# Refining a nanobody against a DUF4325 protein from Methanobrevibacter

The target is a DUF4325 domain-containing protein from Methanobrevibacter, and the sequence used may be just one domain of it. The site is a mostly helical surface where aromatic and aliphatic side chains lie among polar ones.

Target sequence: MKVKEIKIEKEIYKKLGMRESAESFFKNLDNDVPTIIIDFDNVEFMSRSFAQEYIYQKTQRKNKIEETNMSKFVKSMYDVVCNDYKKHLTNL

Starting nanobody: EVQLVESGGGLVQAGESLRLSCAASGSYLGLILIGWYRQPPGKQREGVAAINLFGEKNYAESVKGRFAISKANAKNTVYLQMNSLRPEDTAVYYCKVDLMRDAYWGQGTQVTVSS

A model of the two together, with the target as the first chain:
Amino acid sequence: MKVKEIKIEKEIYKKLGMRESAESFFKNLDNDVPTIIIDFDNVEFMSRSFAQEYIYQKTQRKNKIEETNMSKFVKSMYDVVCNDYKKHLTNL
Amino acid sequence: EVQLVESGGGLVQAGESLRLSCAASGSYLGLILIGWYRQPPGKQREGVAAINLFGEKNYAESVKGRFAISKANAKNTVYLQMNSLRPEDTAVYYCKVDLMRDAYWGQGTQVTVSS
Repeated sequence: MKVKEIKIEKEIYKKLGMRESAESFFKNLDNDVPTIIIDFDNVEFMSRSFAQEYIYQKTQRKNKIEETNMSKFVKSMYDVVCNDYKKHLTNL
Repeated sequence: EVQLVESGGGLVQAGESLRLSCAASGSYLGLILIGWYRQPPGKQREGVAAINLFGEKNYAESVKGRFAISKANAKNTVYLQMNSLRPEDTAVYYCKVDLMRDAYWGQGTQVTVSS
């Protein structure tokens, strides 16, 4: 199977608030498939600390991580954290 | 906690090259950015080059085309290749690691470029 889909709300909770939950989630992810799709359906909230750890862990993976079905609120936090990482580079 | 050790500094002639190394040890939880800064004699510390979590790089205008930053993931080491050195590149060079809540500096390594 070339792609694996995981519903993150079922693996954690509808509110993604804890850095440790992101860390634990990635610890258990399969490394043997080329692409993992993480489905954010039914996720109502993502904290800054969760998003920071999520994005950090994602960049350390050998396989491709793709996200689907992020709500506007969740996507907004994800994008804020991505931009935070990129702003540090441009403020040299 | 992160500890940083710079090496590779020294005295060189204008036009020559040096390669600085920054070996990092400890926890990298929340790593955002690794960079090189320098403090010329009698001047304030200034940014030289940085590399982010995504492998994207940025350089100070004064060093573009002459300096190159890179990292070796397996060795937890960041390098600064300095080519075509000029007397105005004379400075103490510092490695810095930015984490989400903290920043750590190395002890510095002296680079002196004579004409």

Both chains are numbered sequentially, not by an antibody scheme. All structures and effects on binding here are a prediction model's presumably reasonable guesses, not measurements.

At the start, the binder's CDR1 loop rests Ile32 and Leu33 against the target's Tyr85, His88 and Leu89. In CDR2, Leu53 and Phe54 cover target Ile55, Tyr56, Thr59, Tyr85 and Lys86, while Asn52 and Asn58 meet target Leu89. Met100 in CDR3 reaches target Gln52 and Tyr85. Each round makes one replacement in the current lead, the best binder so far.

## Round 1: Glu56→Ala

With Glu56→Ala in place, the binder is predicted to underperform the starting design. This CDR2 glutamate only grazes the target's Lys86 and Leu89, yet without it the binder cannot be placed reliably. Its negative charge may complement the lysine, which alanine cannot do. Glu56 stays.

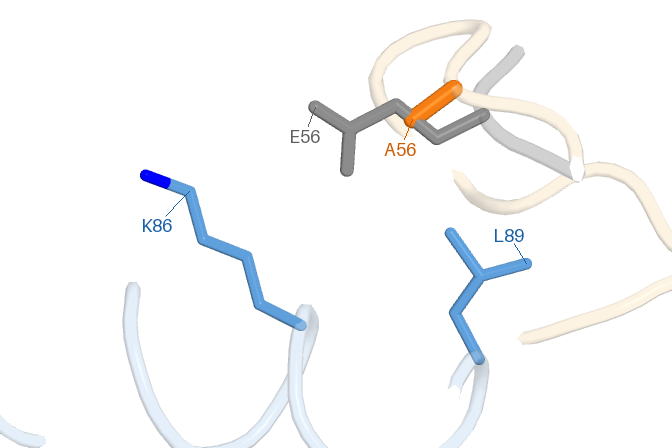
Glu56→Ala beside target Lys86 and Leu89, with the old side chain in gray, the new one in orange and target residues in blue. In every panel, a dashed line is a polar contact in that particular model; the text goes by what most predictions agree on, which may be fewer bonds.

## Round 2: Met100→Ala

For binding to the target, Met100→Ala is predicted to be neutral. The CDR3 methionine lies against target Gln52 and Tyr85, whereas alanine makes no lasting contact. That packing apparently adds little, so a visible contact need not be an important one. The lead keeps methionine.

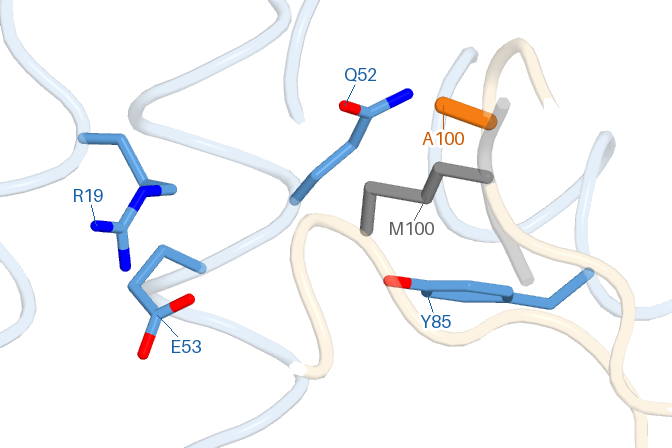
Met100→Ala with target Arg19, Gln52, Glu53 and Tyr85.

## Round 3: Leu33→Gln

The Leu33→Gln variant looks, in the model, like a worse binder than the current lead. Leucine in CDR1 nestles against target His88 and Leu89, and with glutamine no dependable binding arrangement emerges. A polar amide probably suits this greasy contact poorly, since it must shed water to enter. Leu33 remains.

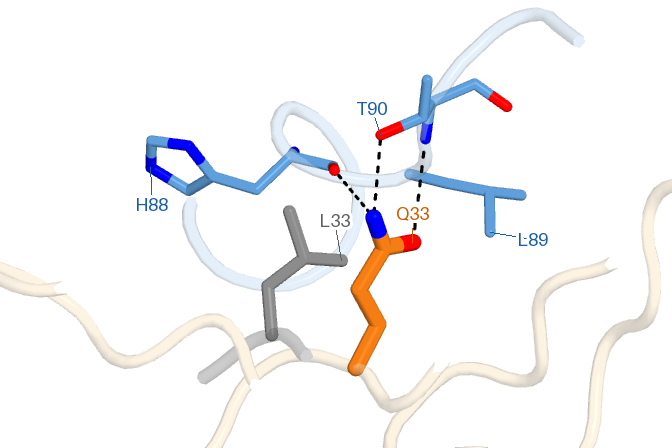
Leu33→Gln with target His88, Leu89 and Thr90.

## Round 4: Leu53→Gly

With Leu53→Gly in place, the binder is expected to roughly match the current lead. The CDR2 leucine covers target Tyr56, Thr59 and Tyr85. With glycine the binder shifts, and position 53 forms a backbone-to-backbone hydrogen bond with target Lys86.

Binder Asn52 also bonds to that lysine's backbone, Leu31 leans on the same residue, and the backbone of Glu1 bonds to target Gln60. Meanwhile, binder Ile32 leaves target Tyr85 and His88, and Phe54 leaves target Ile55. The tie seems to reflect one set of contacts traded for another, and the lead keeps leucine.

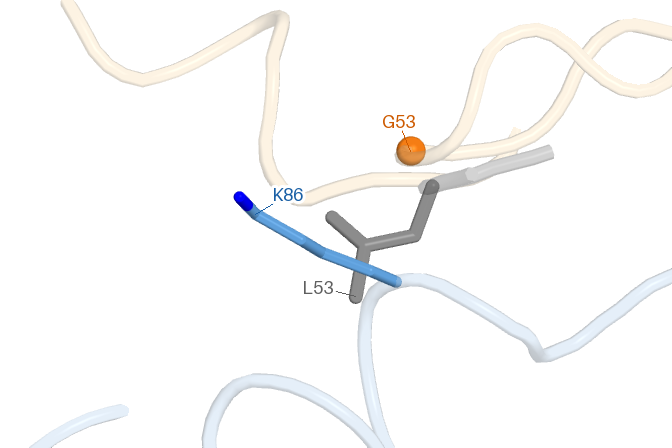
Leu53→Gly near target Lys86, with the old binder laid onto the new pose.

## Round 5: Leu31→Val

For predicted binding, Leu31→Val is strongly beneficial, and the variant becomes the current lead. The CDR1 leucine brushes target Tyr56 and Tyr85, and valine brushes only Tyr56. These contacts do not explain so large a gain. One possibility is that the shorter, β-branched side chain helps the loop settle into a suitable shape.

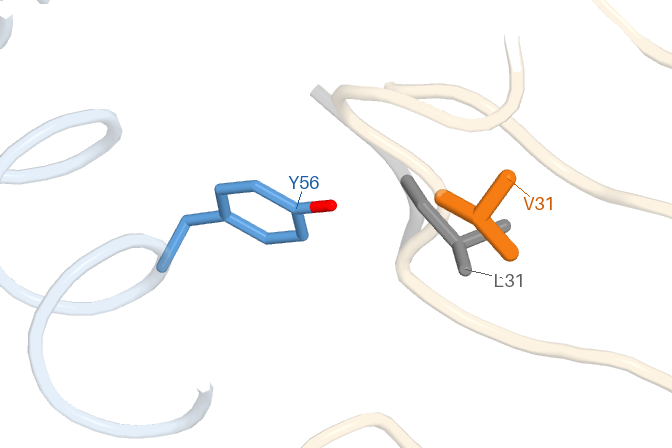
Leu31→Val next to target Tyr56.

## Round 6: Ile32→Asp

The Ile32→Asp variant is predicted to be a worse binder than the current lead. Like isoleucine, aspartate sits against target Tyr85 and His88 from CDR1, and it adds a hydrogen bond to His88. Binder Val31 also gains packing with target Tyr56, and Leu53 with target Ile55. The cost of partly burying a carboxylate may outweigh these additions, and Ile32 is retained.

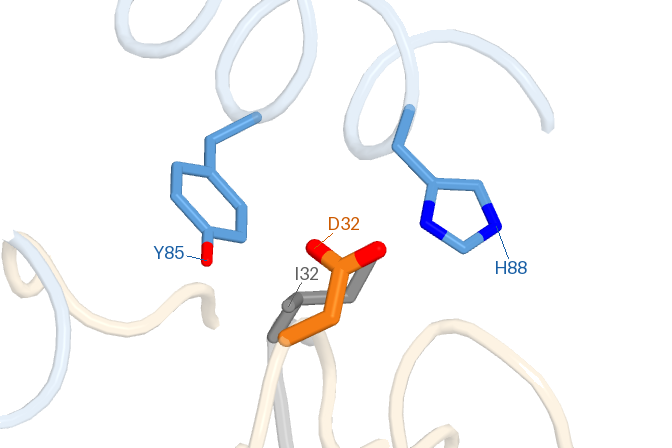
Ile32→Asp with target Tyr85 and His88.

## Round 7: Ile32→Met

With Ile32→Met in place, the modelled binder underperforms the current lead. Methionine preserves the contacts with target Tyr85 and His88 and extends to Asp84. Because an uncharged replacement also falls short, charge cannot be the whole story here. Isoleucine's compact, branched shape may be what fits, and it stays.

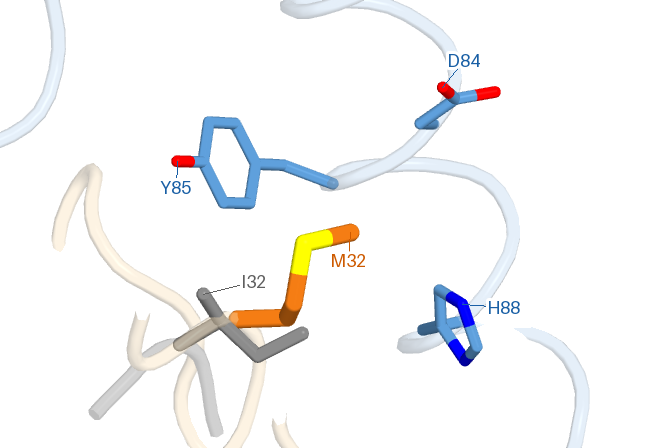
Ile32→Met with target Asp84, Tyr85 and His88.

## Round 8: Tyr28→Leu

For binding to the target, Tyr28→Leu is computed to be detrimental. Either side chain at this CDR1 position has only a glancing contact with target Tyr56, so the interface offers no explanation. The aromatic ring might support the loop itself. Tyr28 is kept.

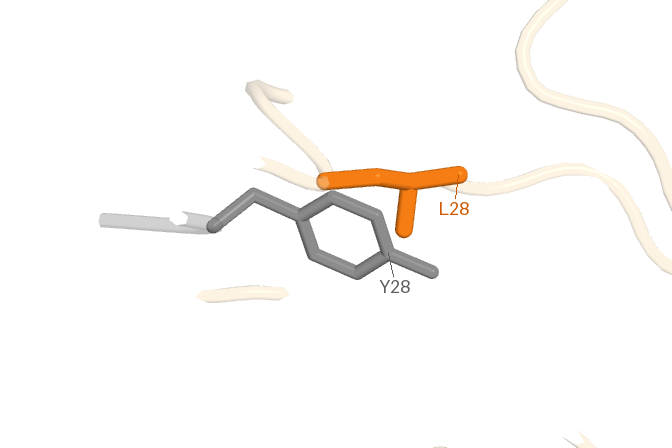
Tyr28→Leu, with no target residue close enough to be drawn.

## Round 9: Phe54→Leu

The Phe54→Leu variant looks like a far worse binder than the current lead in the prediction. In the lead, this CDR2 ring fits among target Ile55, Thr59, Cys82, Tyr85 and Lys86. Leucine holds on to only Cys82 and Tyr85, and a new hydrogen bond from binder Asn52 to the backbone of target Tyr85 does not compensate. Leucine seems too small to span the pocket, so Phe54 stays.

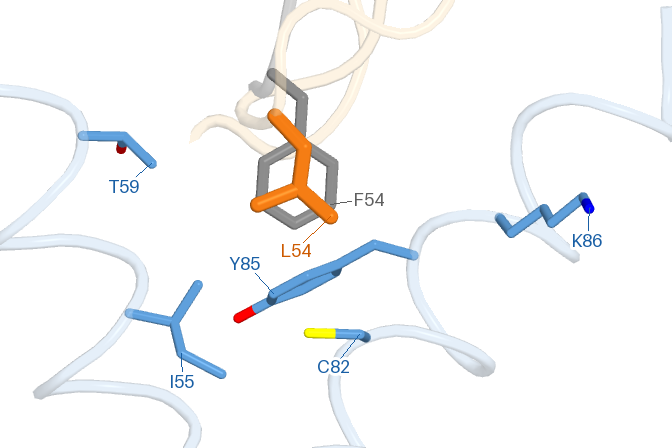
Phe54→Leu among target Ile55, Thr59, Cys82, Tyr85 and Lys86.

## Round 10: Phe54→Tyr

With Phe54→Tyr in place, the binder is predicted to fall far below the current lead. Tyrosine adds just a hydroxyl to the ring, yet the model no longer finds a convincing way to dock the binder. The pocket around target Ile55 and Cys82 probably lacks the room or the polar partner that a hydroxyl needs. The lead is unchanged.

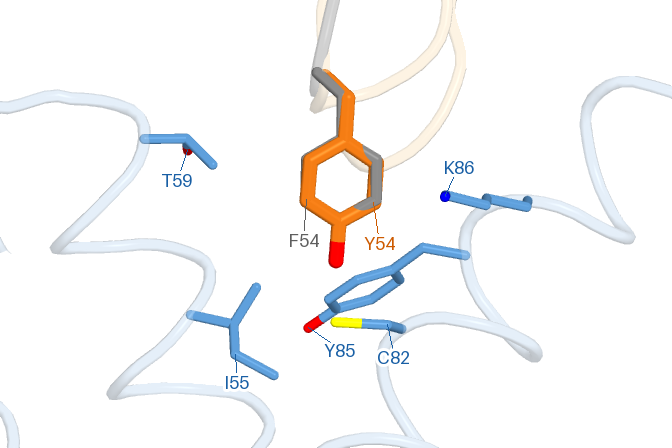
Phe54→Tyr laid onto the earlier design's pose, with target Ile55, Thr59, Cys82, Tyr85 and Lys86.

## Round 11: Asp98→Leu

For modelled binding, Asp98→Leu is beneficial, and it joins Val31 in the current lead. The CDR3 aspartate has no persistent contact with the target, whereas leucine settles against target His88. A histidine ring can be a packing surface as well as a hydrogen-bonding partner, and covering it with a nonpolar side chain plausibly accounts for the gain.

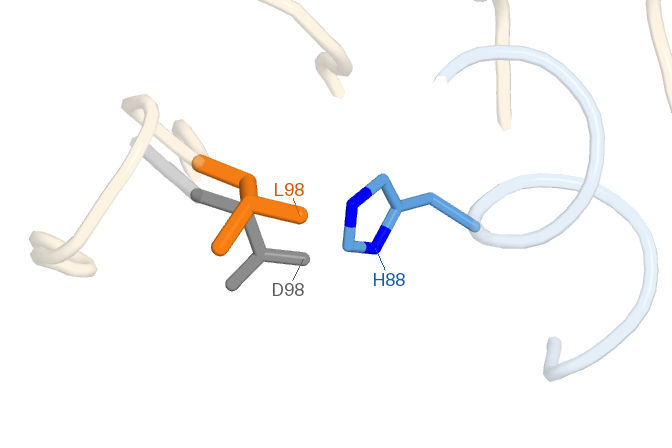
Asp98→Leu beside target His88.

## Round 12: Asn58→Ile

The Asn58→Ile variant is expected to bind far worse than the current lead. Both side chains lie against target Leu89 and Leu92 from CDR2, but only asparagine hydrogen-bonds to the backbone of Leu89. That bond likely anchors the end of the target's helix, and extra hydrophobicity is no substitute. Asn58 remains.

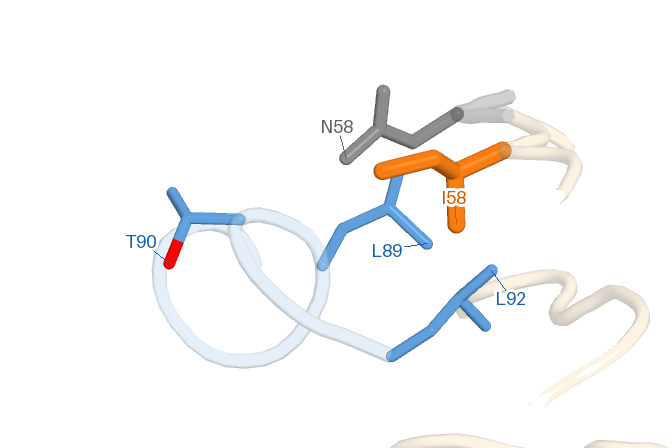
Asn58→Ile with target Leu89, Thr90 and Leu92.

## Round 13: Leu98→Phe

With Leu98→Phe in place, the binder is computed to underperform the current lead. Leucine fits against target His88, but the larger phenylalanine hardly reaches it. The rigid ring may be unable to take up the same position, which suggests that shape matters here along with hydrophobicity. Leu98 is kept.

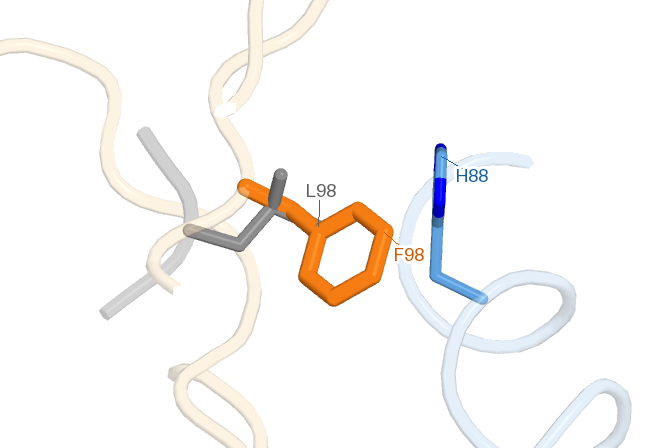
Leu98→Phe beside target His88.

## Round 14: Ala50→Tyr

For binding to the target, Ala50→Tyr is predicted to be strongly detrimental. The CDR2 alanine only skims target Leu89 and Leu92, while tyrosine presses on Leu89. Elsewhere, binder Ile32 loses target His88, Glu56 loses its packing with target Lys86, and Asn58 loses its hydrogen bond to the target's Leu89 backbone. The bulky ring appears to wedge the surfaces apart, and Ala50 stays.

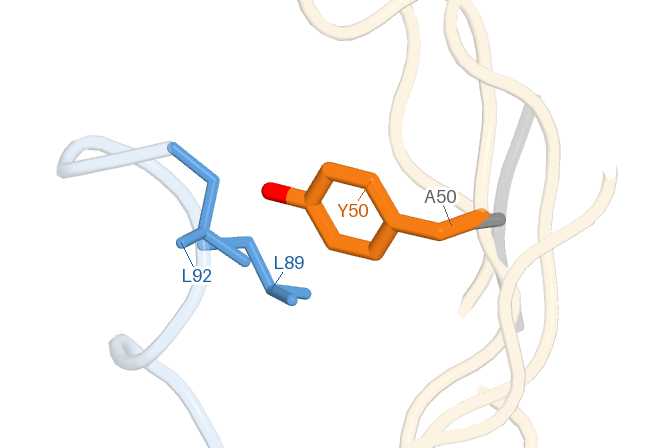
Ala50→Tyr with target Leu89 and Leu92.

## Round 15: Leu53→Glu

The Leu53→Glu variant looks, by prediction, like a far worse binder than the current lead. Leucine's packing with target Tyr56, Thr59 and Tyr85 gives way to a complex with no trustworthy arrangement. Glycine is tolerated here in the starting design, so lost packing alone is an unlikely cause. More probably, this uncharged patch resists burying a carboxylate. The lead retains Leu53.

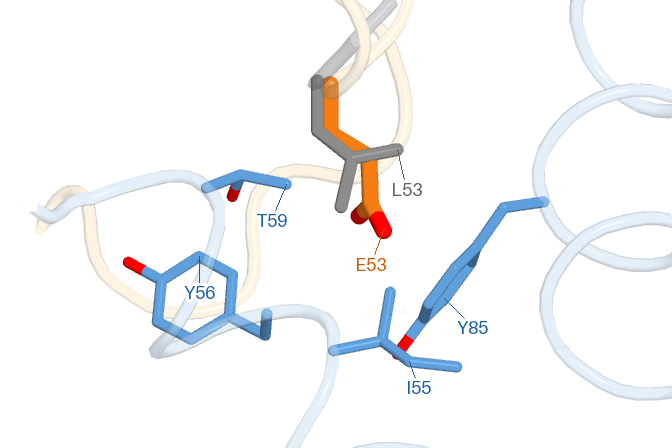
Leu53→Glu laid onto the earlier design's pose, with target Ile55, Tyr56, Thr59 and Tyr85.

## Round 16: Phe54→Val

With Phe54→Val in place, the binder is expected to perform far worse than the current lead. Valine is smaller still than leucine, and the binder's position on the target becomes uncertain. It presumably leaves much of the pocket between target Ile55 and Lys86 empty. Together with the leucine and tyrosine results, this suggests a close fit to phenylalanine, which stays.

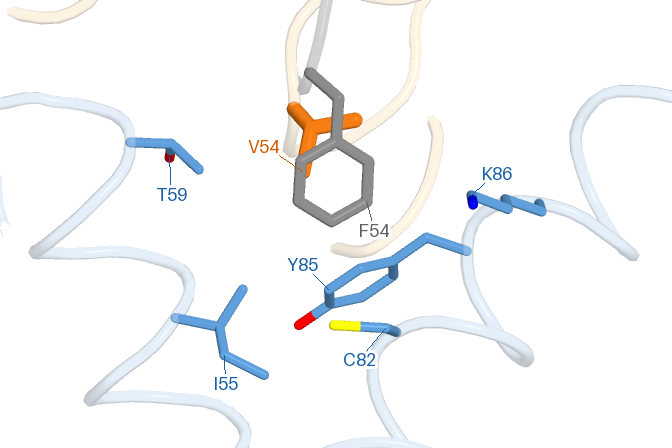
Phe54→Val with target Ile55, Thr59, Cys82, Tyr85 and Lys86.

## Round 17: Gly30→Arg

For predicted binding, Gly30→Arg is beneficial, and it is carried into the lead. The CDR1 glycine scarcely meets target Tyr56. Arginine lies along that ring and forms salt bridges with the target's Glu23 and Glu53, while the backbone of binder Leu29 gains a hydrogen bond to target Tyr56. A long side chain with a positive tip seems well matched to an aromatic surface with acidic residues beyond it.

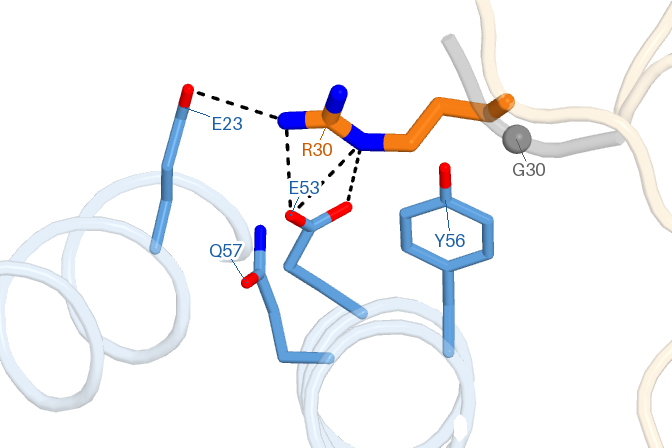
Gly30→Arg with target Glu23, Glu53, Tyr56 and Gln57.

## The final design

The best design overall is Gly30→Arg + Leu31→Val + Asp98→Leu. It is predicted to bind far better than the starting nanobody, and its interface is modelled with confidence.

Final sequence: EVQLVESGGGLVQAGESLRLSCAASGSYLRVILIGWYRQPPGKQREGVAAINLFGEKNYAESVKGRFAISKANAKNTVYLQMNSLRPEDTAVYYCKVLLMRDAYWGQGTQVTVSS

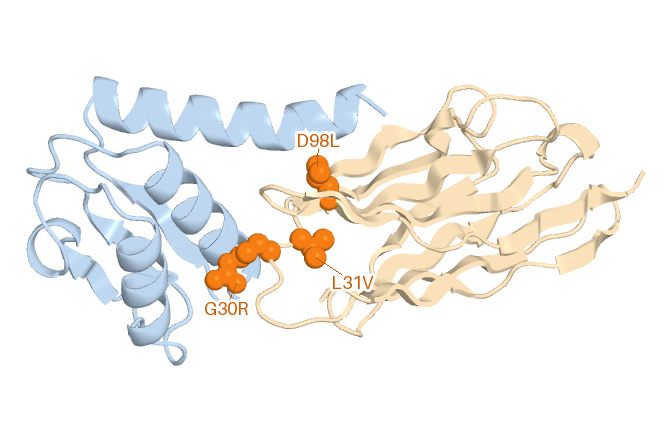
The whole final complex, with the target in pale blue, the binder in pale orange and the side chains that differ from the start as orange spheres.

## What this target wants from a binder

The predictions favor a closely fitted nonpolar core. Binder position 54 needs phenylalanine in the pocket formed by target Ile55, Thr59, Cys82, Tyr85 and Lys86. Around it, they favor binder Ile32 on target Tyr85, Leu33 on target His88 and Leu89, and Leu98 on target His88. Binder Leu53 suits target Tyr56, Thr59 and Tyr85, although glycine does about as well in a shifted pose.

At the rim, the predictions favor specific polar partners: binder Asn58 for the backbone of target Leu89, Arg30 for target Glu23 and Glu53, and Glu56 for target Lys86, with which it forms a salt bridge in the final model. They also prefer Val31 and Tyr28 in the binder's CDR1, for reasons the contacts leave unclear, while Met100 appears dispensable.

The changes to avoid in the binder, by these predictions, are acidic side chains at 32 or 53, methionine at 32, glutamine at 33, bulky rings at 50 or 98, a smaller or hydroxyl-bearing side chain at 54, and loss of the polar groups at 56 or 58.